The binder covered a helical surface of the flagellar secretion chaperone FliS from Gammaproteobacteria, where leucine, methionine, valine and tryptophan lay among polar side chains and small glycines. The binder was a nanobody, with each chain numbered sequentially rather than by an antibody convention. All structures and binding effects were computed, not measured, and may be mistaken.

Target sequence: MLDFAQGYQAYQHTSVNVKASGADIHSLVLMLFEGFLDELARVEGHIQAKRFDKKAAGVEKLLKILGGLDASLDQEKGGEVALNMHNLYQHCGHSILRASMKNNIAELEHVREVMTNLQEGWQGLLNKA

Starting nanobody: EVQLVESGGGLVQAGGSLRLSCAASGSILLHINQRWYRQAPGKQRELVASIFILESAKYVDSVKGRFTISRDNAENTLYLQMNSLKPEDTAVYYCWDLIFNGGIEAYWGQGTQVTVSS

Each round introduced mutations into the best nanobody so far, called the parent sequence, and compared the variant with it.

## Round 1

Ile32Thr, Ser56Leu and Phe100His altered all three binding loops. Ile32 had touched target Leu88, Ser56 had hydrogen-bonded to the backbone of target Gly121, and Phe100 had rested against target Asn87, Leu88 and His91. With these mutations in place, the binder was predicted to fall far short of the parent sequence. No reliable binding pose emerged. Weaker hydrophobic contact with target Leu88 was one possible cause, but the three effects could not be separated.

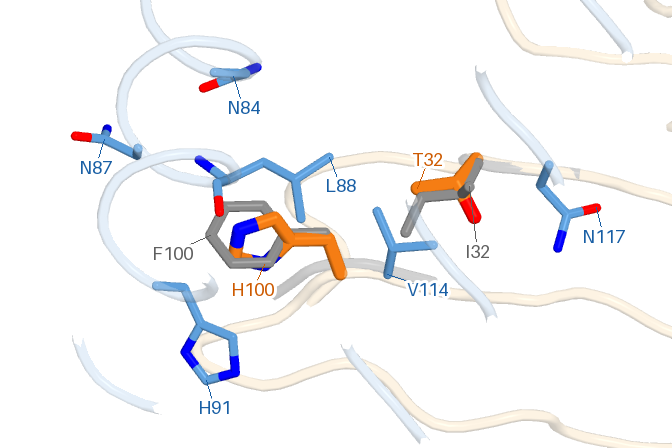
Phe100His and Ile32Thr are overlaid on the earlier pose, with old side chains gray, new ones orange, and target residues including Asn87, Leu88 and His91 blue. These views use one predicted model apiece and draw its polar contacts as dashes; the description keeps to bonds found in a majority of the models.

## Round 2

Ser56Gly removed a CDR2 side chain that had bonded to target Gly121 and lain against target Gly124 and Leu125. The mutation weakened predicted binding, and the variant could not be placed with confidence. In this version of the loop, the extra freedom of glycine apparently did not repay the lost hydrogen bond.

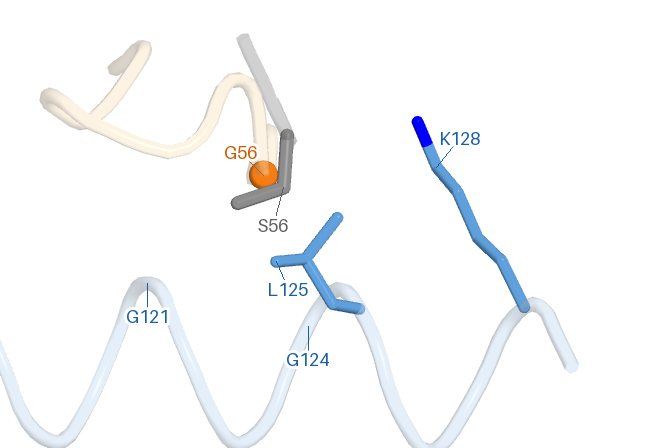
Ser56Gly is shown beside target Gly121, Gly124, Leu125 and Lys128.

## Round 3

Leu29Val, Ile32Thr and Leu98Ile replaced residues that had touched target Asn84, Leu88 and Glu113, respectively. With these applied, expected binding was greatly reduced, and the new contacts were uncertain. Both variants containing Ile32Thr had now fared badly, hinting that a small polar residue did not suit that site, although neither isolated it.

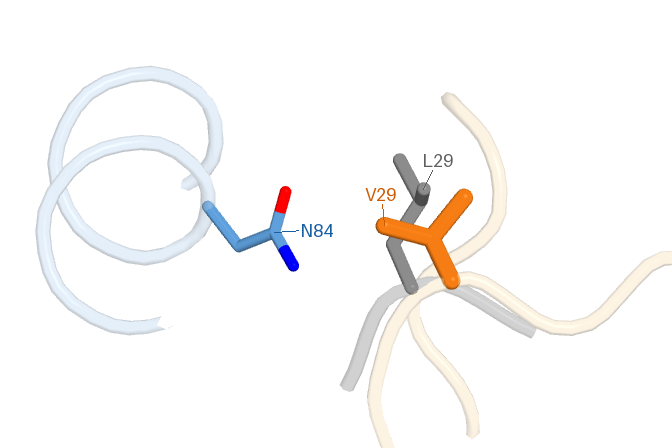
Leu29Val is overlaid on the earlier pose near target Asn84.

## Round 4

Leu29Asp put a charge in CDR1, where leucine had leaned on target Asn84 and hydrogen-bonded to it through the binder's backbone. The modelled binder roughly matched the parent sequence, which was retained. Aspartate kept both interactions, probably because a main-chain bond does not require a hydrophobic side chain.

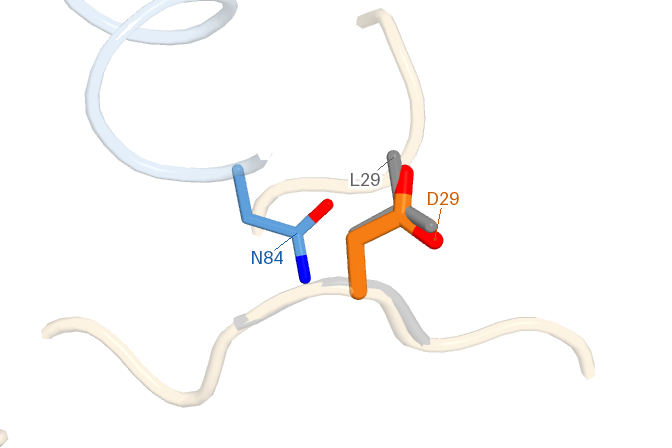
Leu29Asp is shown next to target Asn84.

## Round 5

Ile53Leu and Ser56Gly changed the CDR2 residues that had contacted target Met85 and bonded to target Gly121, respectively. Together they sharply weakened computed binding, leaving no dependable pose. The drop exceeded that for Ser56Gly alone, suggesting that leucine added a cost in this particular sequence.

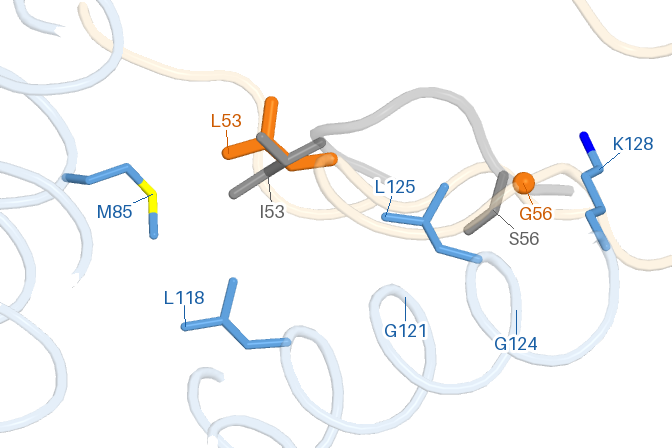
Ser56Gly and Ile53Leu are overlaid on the earlier pose near target Met85, Leu118, Gly121 and Leu125.

## Round 6

Leu29Asp returned at the contact with target Asn84, joined by Glu55Gly, whose glutamate had only grazed target Lys128. With both applied, predicted binding was about maintained, and neither was adopted. Asp29 preserved the backbone bond and Gly55 still brushed the lysine, so the glutamate had probably not supplied an important salt bridge.

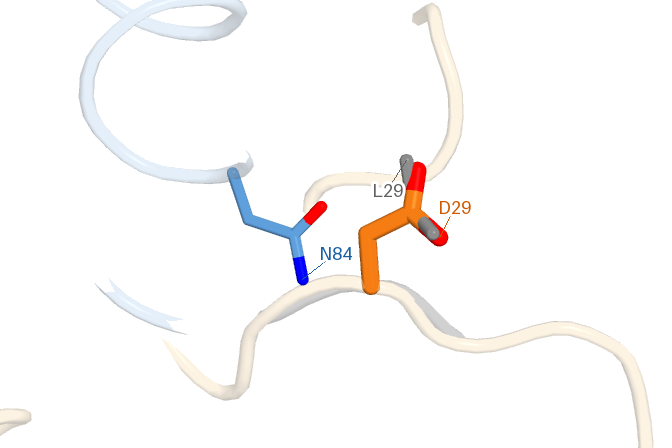
Leu29Asp is shown with target Asn84.

## Round 7

Ile32Met and Asn33Ser changed CDR1 neighbours that had rested on target Leu88 and Asn117, respectively. With the pair in place, the binder was predicted to underperform the parent sequence. Its position on the target was unresolved. Flexible methionine may have fitted less snugly than branched isoleucine, or serine may have been too short to reach its partner.

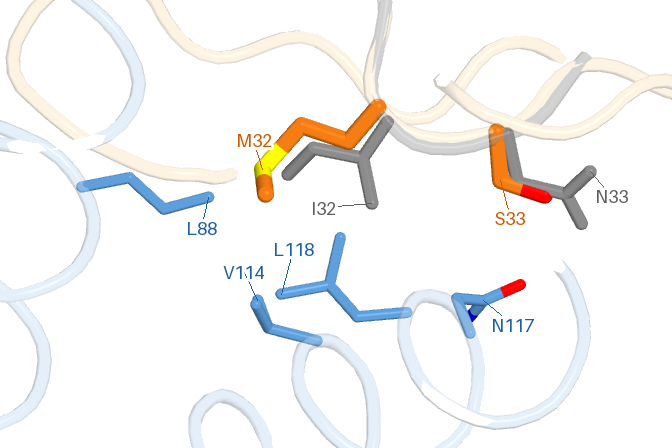
Ile32Met and Asn33Ser are overlaid on the earlier pose by target Leu88, Val114, Asn117 and Leu118.

## Round 8

Ser56Arg replaced the serine bonded to target Gly121, while Ile99Val shortened a CDR3 residue with no lasting target contact. These mutations weakened modelled binding and gave no trustworthy pose. A long, charged arginine plausibly fitted poorly so near the target helix, though an indirect effect of the valine remained possible.

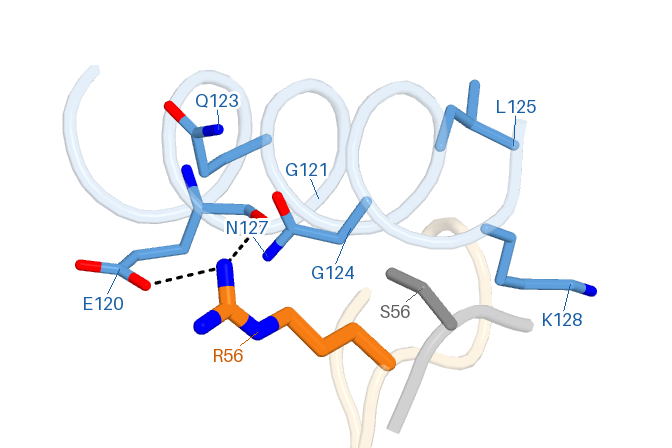
Ser56Arg is shown among target residues including Glu120, Gly121, Gly124 and Lys128.

## Round 9

Leu29Thr and Leu98Ile replaced the leucines lying against target Asn84 and Glu113. With both applied, expected binding was reduced, and no contacts could be assigned reliably. Both new side chains branch next to the backbone, which might have strained their loops, but neither was tested alone.

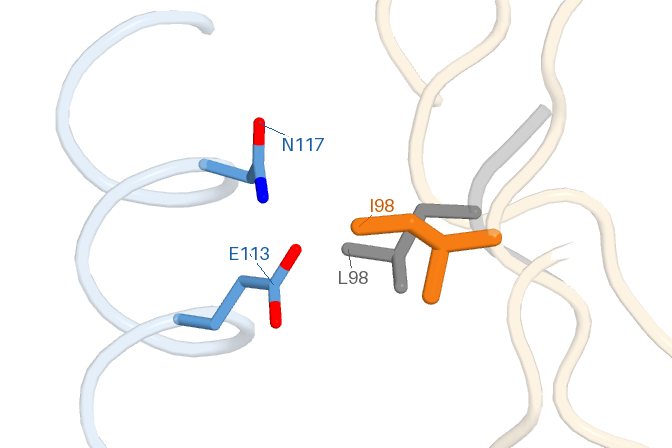
Leu98Ile is shown near target Glu113 and Asn117.

## Round 10

Leu29Asp, Glu55Gly and Ser56Gly were combined, at residues that had respectively engaged target Asn84, grazed target Lys128 and bonded to target Gly121. The binder was predicted to outbind the parent sequence, and all three mutations were carried forward.

Asp29 kept its contacts, Gly55 had no persistent partner, and Gly56 only brushed target Gly121 and Gly124. Binder Ile104 also lost touch with target Leu88, so the contacts did not explain the gain. Comparison with rounds 2 and 6 showed that Ser56Gly helped in this background despite hurting alone. Perhaps adjacent glycines allowed a loop shape that one could not.

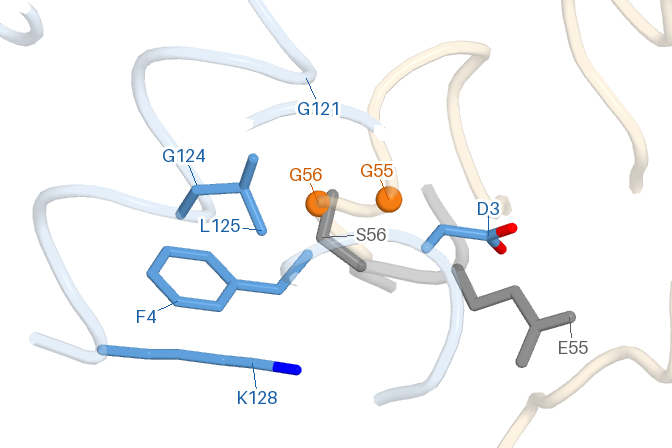
Ser56Gly and Glu55Gly are shown with target residues including Phe4, Gly121, Gly124 and Lys128.

## Round 11

Ile32Arg replaced a residue that now sat against target Val114 and Asn117, and Ile51Phe enlarged one with no stable target contact. The mutations greatly weakened predicted binding, and no convincing pose was found. Arginine may have forced a charge against nonpolar surface, or phenylalanine may have disturbed the nanobody's own packing.

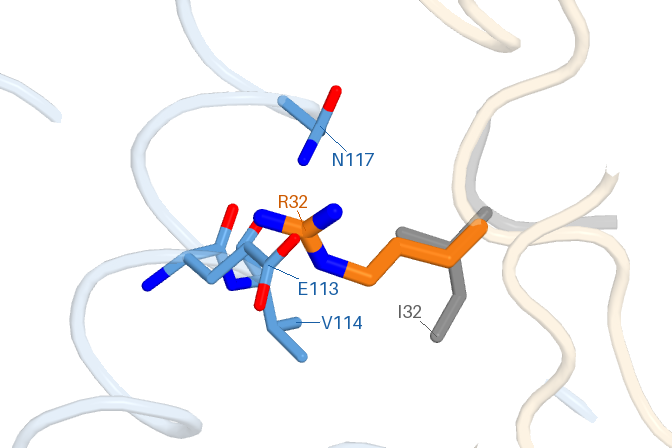
Ile32Arg is overlaid on the earlier pose beside target Glu113, Val114 and Asn117.

## Round 12

Asp29Asn, Asn33Gly and Ile104Glu came next. Asp29 had engaged target Asn84, Asn33 had touched target Asn117, and Ile104 had nestled against target His91, His110 and Val114. With these applied, computed binding was reduced and the arrangement became uncertain. Burying a carboxylate in place of isoleucine was a plausible cost, as was removing the side chain of binder Asn33.

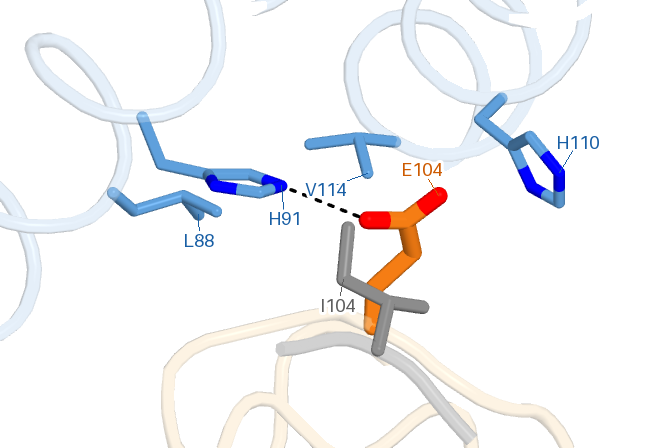
Ile104Glu is shown among target Leu88, His91, His110 and Val114.

## Round 13

Ile53Leu was tried alone, where isoleucine now contacted target Met85 and Leu118. With it in place, the modelled binder outbound the parent sequence and succeeded it.

Leu53 rested on target Leu118 and formed a hydrogen bond between its backbone and that of target Gly7. Binder Leu54 gained contacts with target Gly7 and Met85, and Ile104 regained target Leu88. The contrast with round 5 suggested that leucine's shape suited this site only in the new background, perhaps because Gly55 let the loop adjust.

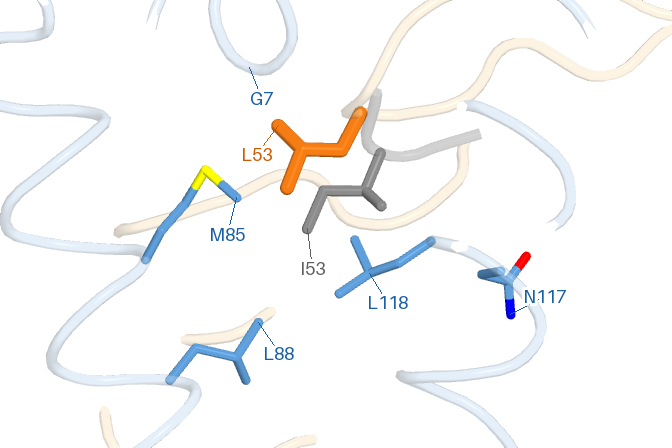
Ile53Leu is shown with target residues including Gly7, Met85 and Leu118.

## Round 14

Ile104Val trimmed one carbon from a CDR3 side chain that had reached target Leu88, His91, His110 and Val114. With it applied, predicted binding was reduced. Valine retained only the contact with target Val114, implying that this site needed reach as well as hydrophobic character.

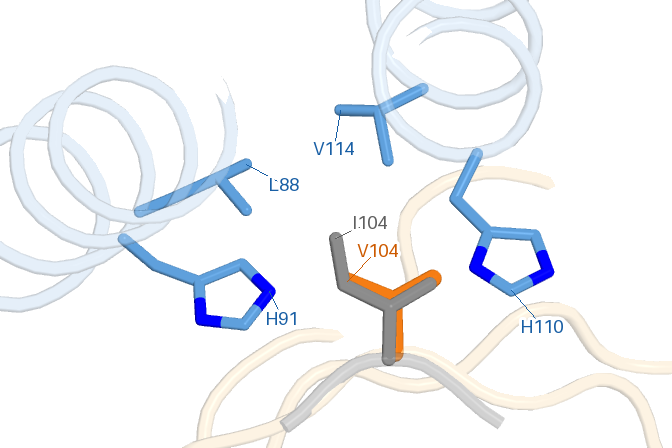
Ile104Val is shown among target Leu88, His91, His110 and Val114.

## Round 15

Leu30Tyr, Gly56Glu and Gly103Tyr each added bulk. Leu30 had fitted against target Asn84, Met85 and Leu88, Gly56 had skimmed target Phe4, Gly121, Leu125 and Lys128, and Gly103 had grazed target His91. The mutations severely weakened expected binding, leaving no clear pose. Crowding at the interface or loss of glycine's backbone freedom could have been responsible.

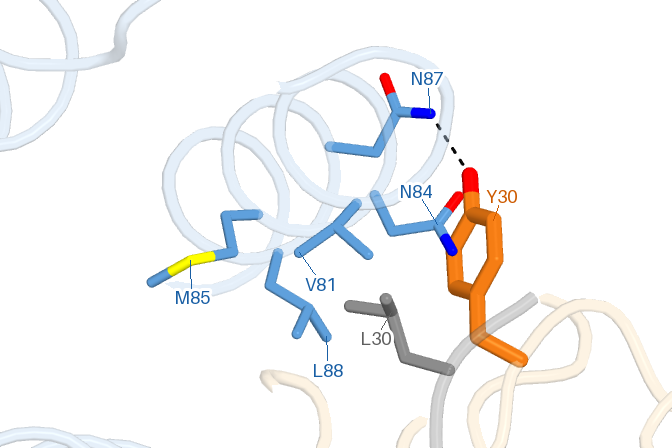
Leu30Tyr is overlaid on the earlier pose near target Val81, Asn84, Met85 and Leu88.

## Round 16

Ala57Thr enlarged a CDR2 residue that had made no consistent target contact. The binder was predicted to roughly match the parent sequence, which stayed unchanged. Thr57 lightly touched target Lys128, Leu53 gained contact with target Met85, and Gly56 formed a main-chain hydrogen bond with target Gly121. These additions apparently brought little net benefit.

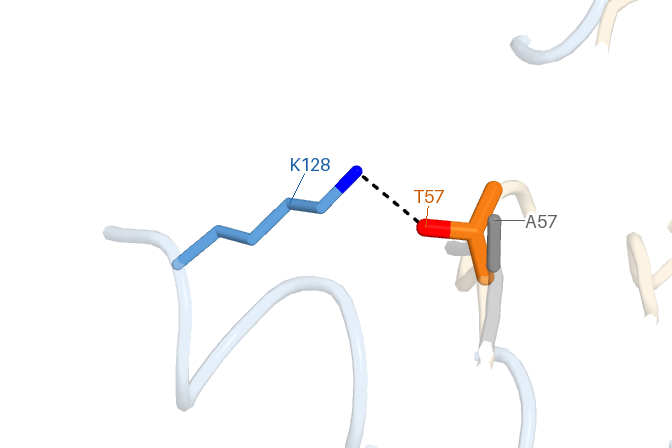
Ala57Thr is shown beside target Lys128.

## Round 17

Ala57Thr was paired with Glu105Arg in CDR3, and neither original residue had steadily touched the target. With both applied, computed binding was enhanced, and the variant became the parent sequence. Thr57 again grazed target Lys128 and Leu53 reached target Met85, but Arg105 found no regular partner. Comparison with round 16 pointed to the charge reversal, at least alongside Thr57. Direct contacts did not explain it, although longer-range electrostatics might have.

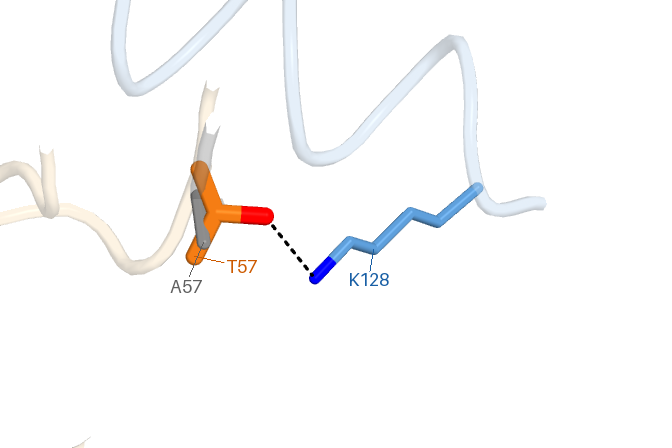
Ala57Thr is shown near target Lys128.

## Round 18

Phe52Leu removed a CDR2 aromatic ring that had lain across target Asn117, Glu120 and Gly121. This single mutation greatly weakened predicted binding, and the binder had no well-defined placement. Glycine leaves an open patch on a helix, which a flat ring probably covered better than leucine could.

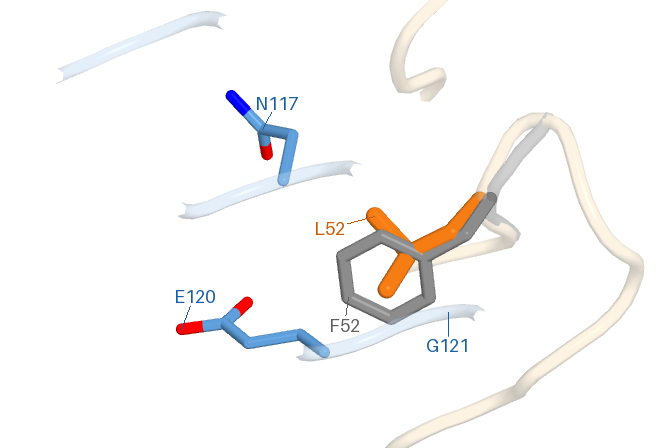
Phe52Leu is shown against target Asn117, Glu120 and Gly121.

## The resulting design

The best design came from round 17 and carried Leu29Asp, Ile53Leu, Glu55Gly, Ser56Gly, Ala57Thr and Glu105Arg. It was predicted to bind far better than the starting nanobody, with moderate confidence in its modelled interface.

Final nanobody: EVQLVESGGGLVQAGGSLRLSCAASGSIDLHINQRWYRQAPGKQRELVASIFLLGGTKYVDSVKGRFTISRDNAENTLYLQMNSLKPEDTAVYYCWDLIFNGGIRAYWGQGTQVTVSS

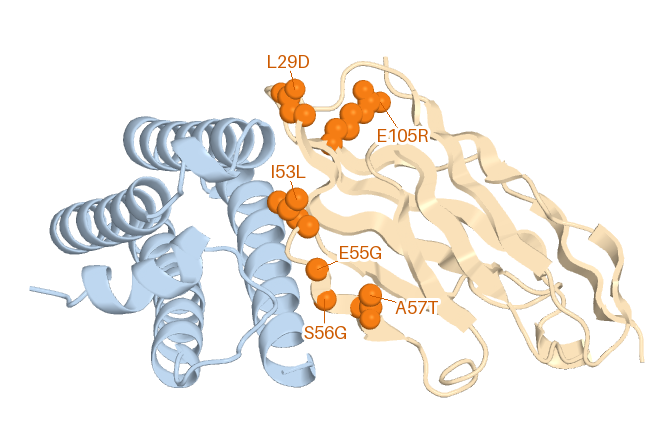
The final complex is shown with the target pale blue, the binder pale orange, and side chains that differ from the start as orange spheres.

The predictions favored a binder that laid hydrophobic side chains along the FliS helices. The clearest preferences were an aromatic ring at binder position 52, over target Gly121, and the full reach of isoleucine at 104. Binder Leu30, Ile32 and Phe100 surrounded target Leu88, while Leu53 and Leu54 covered target Met85 and Leu118. Binder Asn33 and Leu98 added packing, and the backbones at 29 and 102 hydrogen-bonded to target Asn84 and His91.

Around this core, the predictions accepted leucine or aspartate at binder position 29, and favored paired glycines at 55 and 56 alongside Asp29, and arginine at 105 alongside Thr57. They disfavored shrinking 52 or 104 and introducing Gly56 alone. Less certainly, because the mutations came in groups, they argued against polar or charged replacements at 32, 100 and 104 and extra bulk at 30, 56 and 103.